# Shaping a minibinder for a 2'-5' RNA ligase family protein

The starting design is a 73-residue minibinder that threads a long strand between strands of its target, a 2'-5' RNA ligase family protein from Hyphomonas. A helix, two further strands and an acidic tail extend the interface.

Target sequence: MVIKALALAQGAPAYQAHLTLGTLEQAASDLSEVIAALRGLVLEPTGIAETDVFTKSLFVQFEASTPLLAARSQLEKLPGFRPGRAFDPHISLCYGAPPEGSAAQRDVQDLLSAPVRFDRLVAVNITLPIESYADVMAWSVAGTY

Starting design: GRPPRPRVRAVLLSLLPLAEIRPSAAAAEERERRRGHLRRYTLPMPNGGTETQLGLPGRPPVEPAAPDDDDAI

Folding the sequences together gives this model.
């Protein structure tokens, strides 16, 4: 809903809402330990944030709950895990500059009103770095779990 | 500027949201009340620039991640 509305306002393609757990250099042969940590995951939103960075321009932040951190820890053990600096669980609402005043919009702030259930882990083929919507449009699902 | 980063293939692992959990009427009122008191923070990012956070009361701000961090996607 919000992602589609913002994409339309930006003249950009809509993309699937997601919370990034991490990236791998190649597809994993076994995600069972990661998946086991994620069963029944519910997360509380904690805030709305903005930067001038393309991949993190307007986003909703979530608690780093114990089961989420356990799943991240299992992913970090896999061959080819691409390390980051700090895990900041979030869902991006758009890429690139949002329409002026978007963080103050009621439908964006309403994302803070309720916890969110997550039910699936998805593996997506990407090419890094992600610097434009052309890079986003090239995303292709490699697997759903 | 910075030199162009090399382009590399990778696999993004992400969780898909299924649904918001509908709160009770009392919990919904409390959440609406808390949203009326959002705190605004302006925080430095590791590579320059700033992150503005609008956070729920009683929660400290989250240290911003680096802009070219794979986790930012």
């Amino acid at each position: 809903m919000v992602i589609k509305a913002l994409a339309l306002a930006q003249g950009a393609p809509a993309y699937q809402a997601h919370l990034t757990l991490g990236t791998l250099e190649q597809a994993a042969s076994d995600l069972s330990e990661v998946i086991a940590a994620l069963r029944g995951l519910v997360l509380e939103p904690t805030g709305i944030a903005e930067t001038d960075v393309f991949t993190k321009s307007l986003f909703v932040q979530f608690e780093a709950s114990t089961p989420l951190l356990a799943a991240r820890s299992q992913l970090e053990k896999l061959p080819g895990f691409r390390p980051g600096r700090a895990f900041d669980p979030h869902i991006s609402l758009c890429y690139g500059a949002p329409p002026e005043g978007s963080a103050a919009q009621r439908d964006v702030q309403d994302l803070l009103s309720a916890p969110v259930r997550f039910d699936r882990l998805v593996a997506v083929n990407i090419t890094l770095p992600i610097e434009s919507y052309a890079d986003v449009m090239a995303w292709s699902v490699a697997g759903t779990y | 500027g910075r030199p162009p980063r090399p382009r590399v293939r990778a696999v993004l692992l992400s969780l898909l949201p299924l649904a918001e959990i509908r709160p009770s009427a009392a919990a919904a009122e409390e959440r609406e009340r808390r949203r009326g008191h959002l705190r605004r923070y302006t925080l430095p990012m590791p590579n320059g620039g700033t992150e503005t956070q609008l956070g729920l009361p009683g929660r400290p701000p989250v240290e911003p991640a680096a802009p070219d961090d794979d986790d930012a996607i």

All structures and binding effects here are computed, not measured, and may be mistaken. Each round makes substitutions in the parent, the best binder so far.

## 1. Positions 9, 16 and 50

We change arginine 9 to glycine, leucine 16 to histidine and threonine 50 to leucine. Binder Arg9 and Thr50 only graze the target, while Leu16 rests against target Gln16, His18, Arg120 and Val122. How does the variant compare with the parent?

It is predicted to bind comparably, so the parent stays. The histidine touches only target Asp119, the glycine makes a backbone hydrogen bond with target Leu24, and the pose shifts. Gains and losses may cancel.

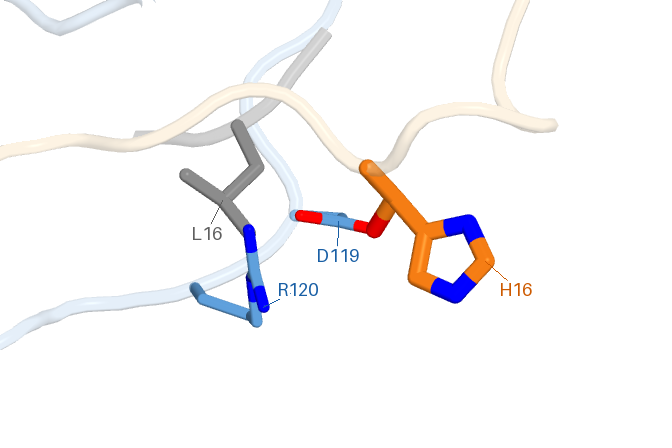
Leucine 16 to histidine near target Asp119 and Arg120, with the old binder overlaid on the new pose (old side chain gray, new orange, target blue). These views use one predicted model apiece and draw its polar contacts as dashes; the text goes by what most predictions agree on, which may be fewer bonds.

## 2. Position 20

Binder Glu20, at the end of the long strand, touches target Ala114. Is glutamate 20 to arginine predicted to give the better binder?

Yes, predicted better, and it carries forward. The arginine keeps that contact and hydrogen-bonds to target Ser113 and the backbone of Asp110. A long, positive hydrogen-bond donor probably suits this acidic helix end.

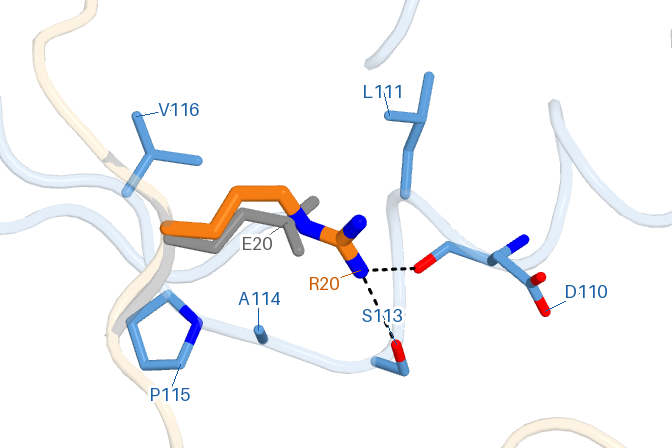
Glutamate 20 to arginine beside target Asp110, Ser113 and Ala114.

## 3. Position 59

Binder Arg59 lies in a loop against target Thr46. Does binding get worse or better with arginine 59 to tyrosine?

Better, the prediction says, and we keep it. The tyrosine touches target Thr46 and Glu63, though shedding the arginine may matter more than adding the ring.

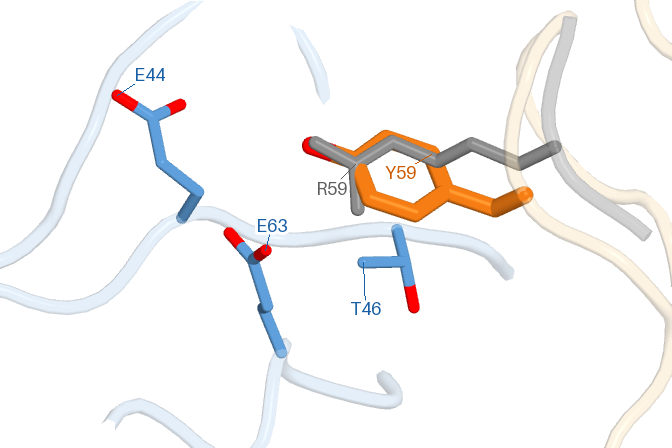
Arginine 59 to tyrosine near target Thr46 and Glu63.

## 4. Position 64

Binder Pro64, in a loop, has no lasting target contact. Following proline 64 to valine, how does binding compare?

It is predicted to be far worse, although the valine reaches target Thr51. Proline restricts its backbone, so it may hold the loop in a useful shape.

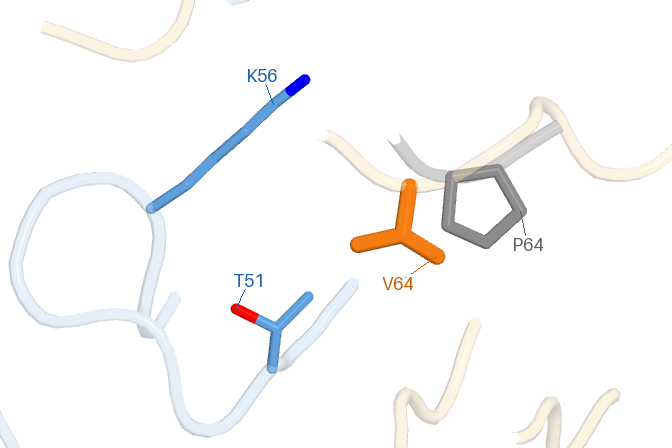
Proline 64 to valine near target Thr51 and Lys56.

## 5. Positions 13, 31 and 53

Now take leucine 13 to serine, arginine 31 to leucine and glutamine 53 to leucine. The original leucine nestles among target Leu24, Leu31, Leu75 and Ala123, the arginine pairs with target Glu44, and the glutamine touches target Gln61. Is this variant expected to be the better binder?

No, predicted far worse, and no reliable pose emerges. Putting polar serine in a hydrophobic pocket is a plausible cause, but the three effects cannot be separated.

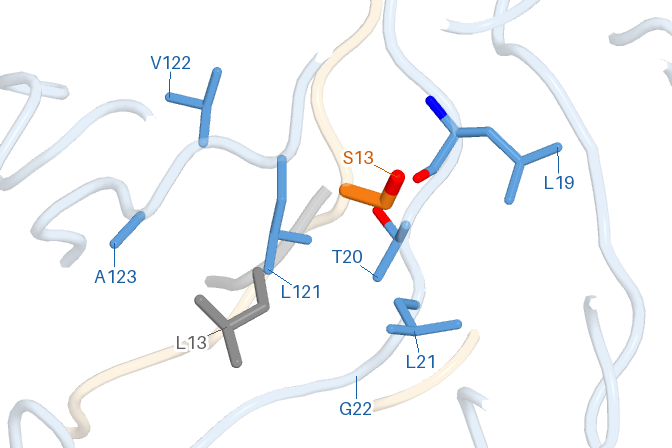
Leucine 13 to serine, overlaid on the parent's pose, near target Leu21, Gly22 and Ala123.

## 6. Positions 5, 51 and 59

Consider arginine 5 to alanine, glutamate 51 to aspartate and tyrosine 59 to arginine. The old residues touch, respectively, target Pro129, Ala49 with Thr51, and Thr46 with Glu63. Does binding get worse or better?

Far worse, by prediction. The alanine hardly reaches the target, and the aspartate sits near target Asp52, a like charge. That repulsion may add to the cost of restoring the less favored arginine.

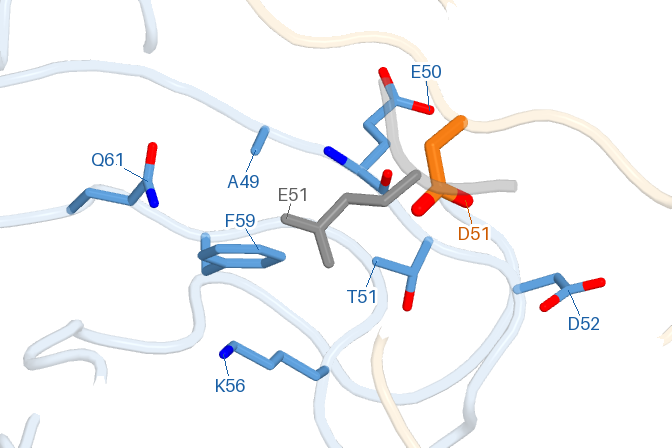
Glutamate 51 to aspartate near target Ala49, Thr51 and Asp52.

## 7. Positions 50, 56 and 62

Next come threonine 50 to leucine, leucine 56 to valine and valine 62 to leucine. Binder Leu56 lies against target Thr46 and Leu112, while the other two only brush the surface. How does the variant compare?

Predicted binding is far worse. Binder Val56 keeps the same partners and Leu62 meets target Asp88, while binder Arg35 and Leu38 lose packing against target Gln109. The contacts at the substituted positions do not explain so large a drop.

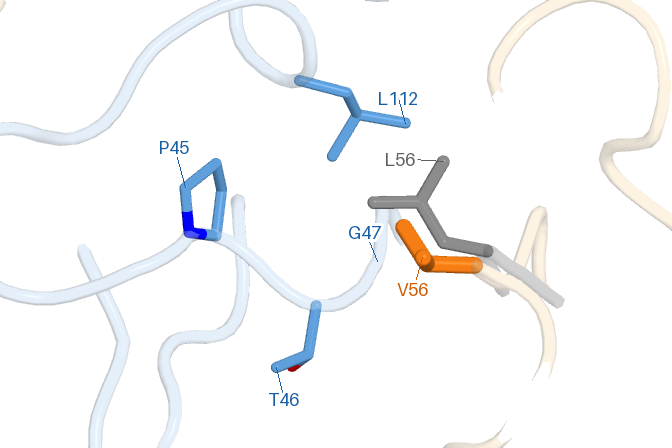
Leucine 56 to valine beside target Thr46 and Leu112.

## 8. Position 45

Binder Met45, on the second strand, covers target Thr51 and Val53. Is methionine 45 to serine predicted to improve binding?

No, predicted worse. The serine merely skims target Asp52, and is probably too short and polar to replace methionine's packing.

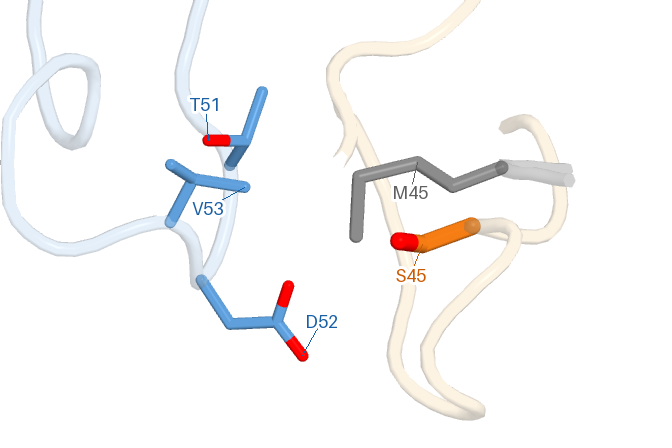
Methionine 45 to serine near target Thr51, Asp52 and Val53.

## 9. Positions 19 and 31

Binder Ala19 makes a backbone hydrogen bond with target Arg117. On the binder's helix, Arg31 forms a salt bridge with target Glu44 and touches Ser113 and Pro115. Which way does binding go with alanine 19 to glutamine and arginine 31 to phenylalanine?

It is computed to improve, and both carry forward. The glutamine keeps the backbone bond, while the phenylalanine lies against target Asp110, Leu112 and Ser113. Its broad ring may more than repay the lost salt bridge, though this round alone cannot assign credit.

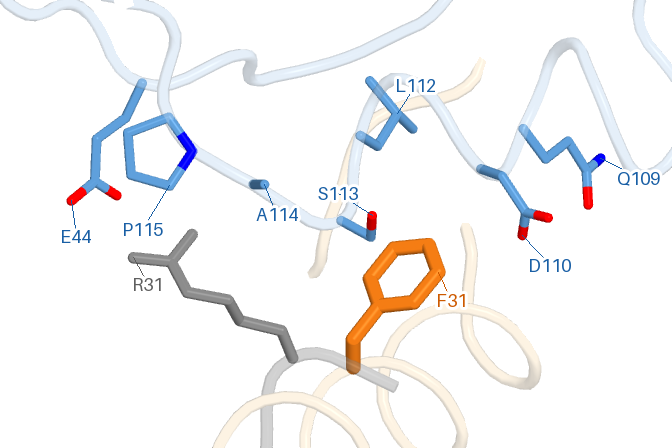
Arginine 31 to phenylalanine near target Glu44, Asp110, Leu112 and Ser113.

## 10. Positions 12, 56 and 72

Try leucine 12 to glycine, leucine 56 to phenylalanine and alanine 72 to glycine. Binder Leu12 contacts target Thr20, Thr23 and Ile126; binder Leu56 bonds to the backbone of target Thr46; the alanine touches target Lys56 and His90. How does binding compare?

It is predicted to be worse. Binder Gly12 keeps only its backbone bond, Phe56 loses target Thr46, and binder Gly72 bonds to target Ser92 instead. Lost packing at several sites probably contributes.

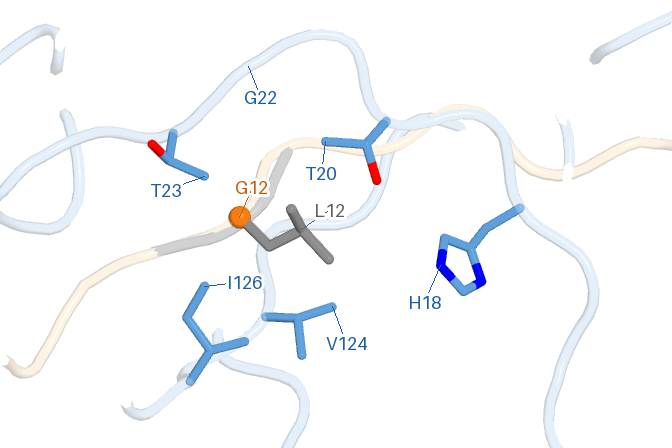
Leucine 12 to glycine near target Thr20, Thr23 and Ile126.

## 11. Position 19

Binder Gln19 holds target Arg117 through its backbone. Is glutamine 19 to alanine predicted to give the better binder?

No, predicted comparable, so glutamine stays. Alanine makes the same bond, which needs no particular side chain. This points to the phenylalanine as the source of round 9's gain.

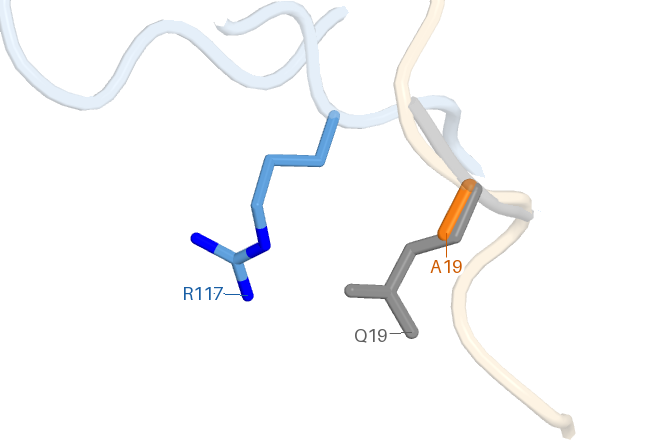
Glutamine 19 to alanine beside target Arg117.

## 12. Positions 19, 36 and 66

Now combine glutamine 19 to alanine, glycine 36 to arginine and alanine 66 to aspartate. The glutamine bonds to target Arg117, the helical glycine has no steady partner, and binder Ala66 touches target Arg85. Does binding get worse or better?

Better, as modelled, and all three are kept. The aspartate forms a salt bridge with target Arg85, a plausible source of the gain. Binder Arg36 makes no lasting contact, but replacing glycine could also steady the helix.

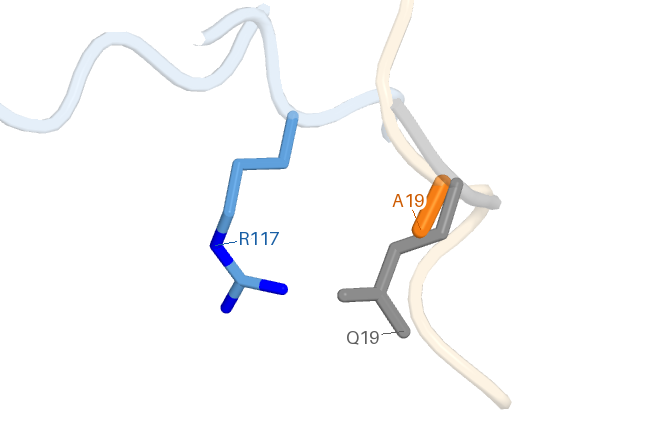
Glutamine 19 to alanine, shown with target Arg117.

## 13. Position 51

Binder Glu51, on the third strand, rests on target Ala49, Thr51 and Phe59, near negatively charged Asp88. Following glutamate 51 to tyrosine, how does binding compare?

It is predicted to be far worse, despite removing a like-charge pairing. The tyrosine loses target Phe59, and binder Met45 loses target Val53. Fit may matter more here than charge.

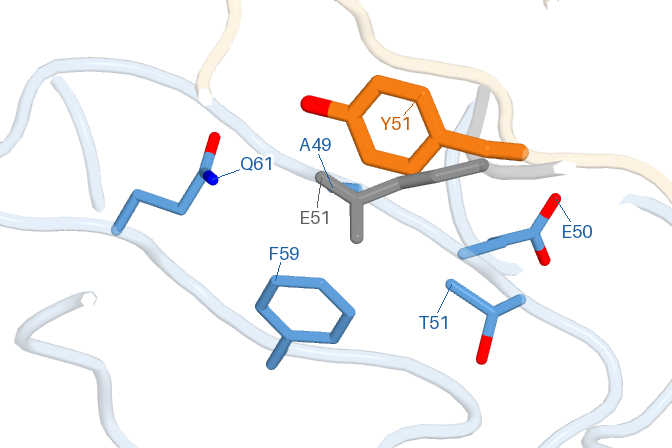
Glutamate 51 to tyrosine near target Ala49, Thr51 and Phe59.

## 14. Position 16

Binder Leu16 sits against target Gln16, His18, Arg120 and Val122. Is leucine 16 to aspartate expected to give the better binder?

No, predicted worse. The aspartate lies beside target Asp119, and backbone bonds to target Ile126 and Leu128 disappear. Round 1's histidine variant loses those bonds too without falling behind, so charge repulsion is the likelier cause.

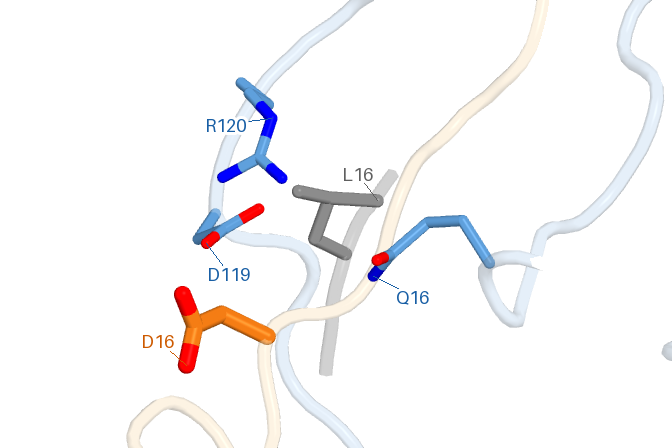
Leucine 16 to aspartate near target Gln16, Asp119 and Arg120, with the old binder overlaid on the new pose.

## 15. Positions 17 and 31

Binder Pro17 tucks against target Ala17, Ile91 and Phe118, and binder Phe31 against target Asp110, Leu112 and Ser113. Which way does binding go with proline 17 to glutamate and phenylalanine 31 to valine?

It is computed to be far worse. The pose shifts, the glutamate finds no stable contact, and the valine retains only target Ser113. A charge facing a hydrophobic patch and a smaller helix side chain could both hurt.

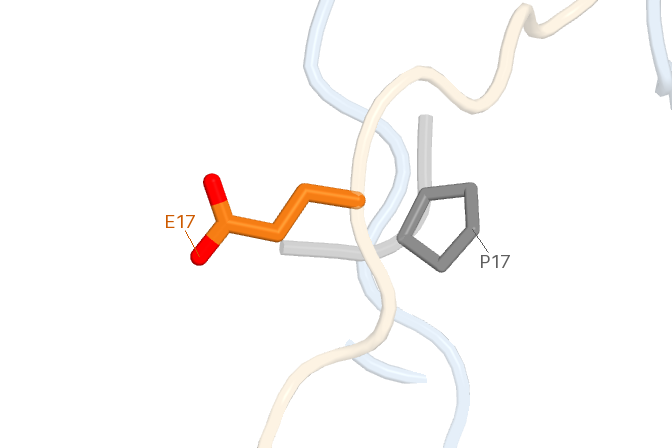
Proline 17 to glutamate, with the old binder overlaid on the new pose and no target residue near enough to draw.

## 16. Position 59

Binder Tyr59 now leans only on target Thr46. Following tyrosine 59 to valine, how does binding compare?

It is predicted to be comparable, and tyrosine stays. The valine scarcely reaches that threonine, suggesting that round 3's gain owes more to removing arginine than to aromatic packing.

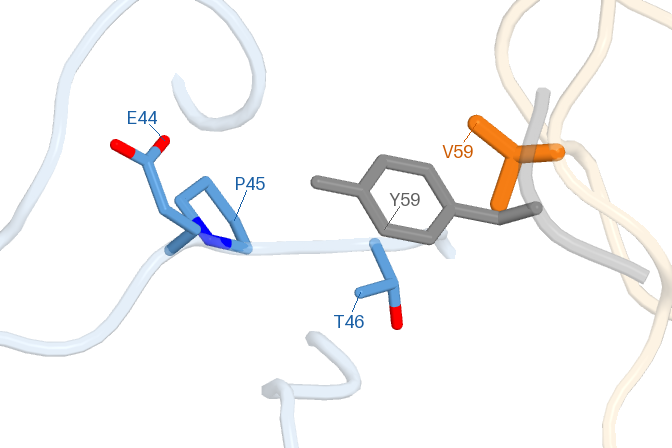
Tyrosine 59 to valine near target Glu44, Pro45 and Thr46.

## What the target wants

The best design comes from round 12 and is predicted to bind far better than the start. It differs by carrying Arg20, Phe31, Arg36, Tyr59 and Asp66.

Final design: GRPPRPRVRAVLLSLLPLARIRPSAAAAEEFERRRRHLRRYTLPMPNGGTETQLGLPGYPPVEPADPDDDDAI

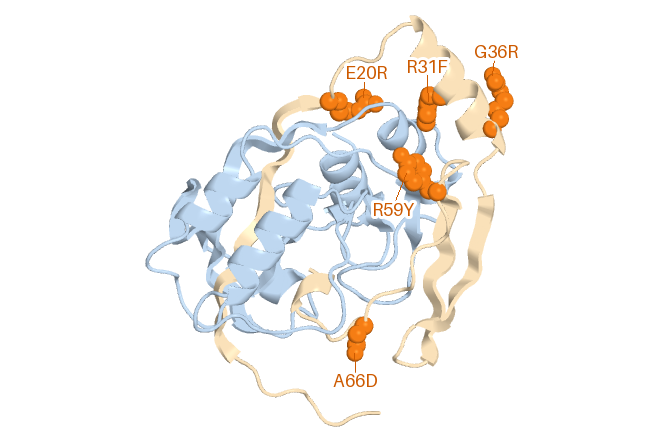
The final complex, with the target pale blue, the binder pale orange and side chains that differ from the start as orange spheres.

The predictions favor a long, backbone-paired binder strand with nonpolar Leu12, Leu13, Leu15 and Pro17, although that reading rests on contacts and combined substitutions. At the target helix around Asp110 and Ser113, they favor a positive hydrogen-bond donor at binder position 20 and an aromatic ring at 31. Elsewhere on the binder, they favor methionine's reach at 45, glutamate's fit at 51 and proline's stiffness at 64. An acidic tail complements target Arg72, Arg82 and Arg85.

Binder position 19 accepts alanine or glutamine, and 59 accepts tyrosine or valine. The predictions disfavor aspartate at 16, serine at 45, tyrosine at 51, arginine at 59 and valine at 64, and probably polar side chains at the hydrophobic anchors 13 and 17.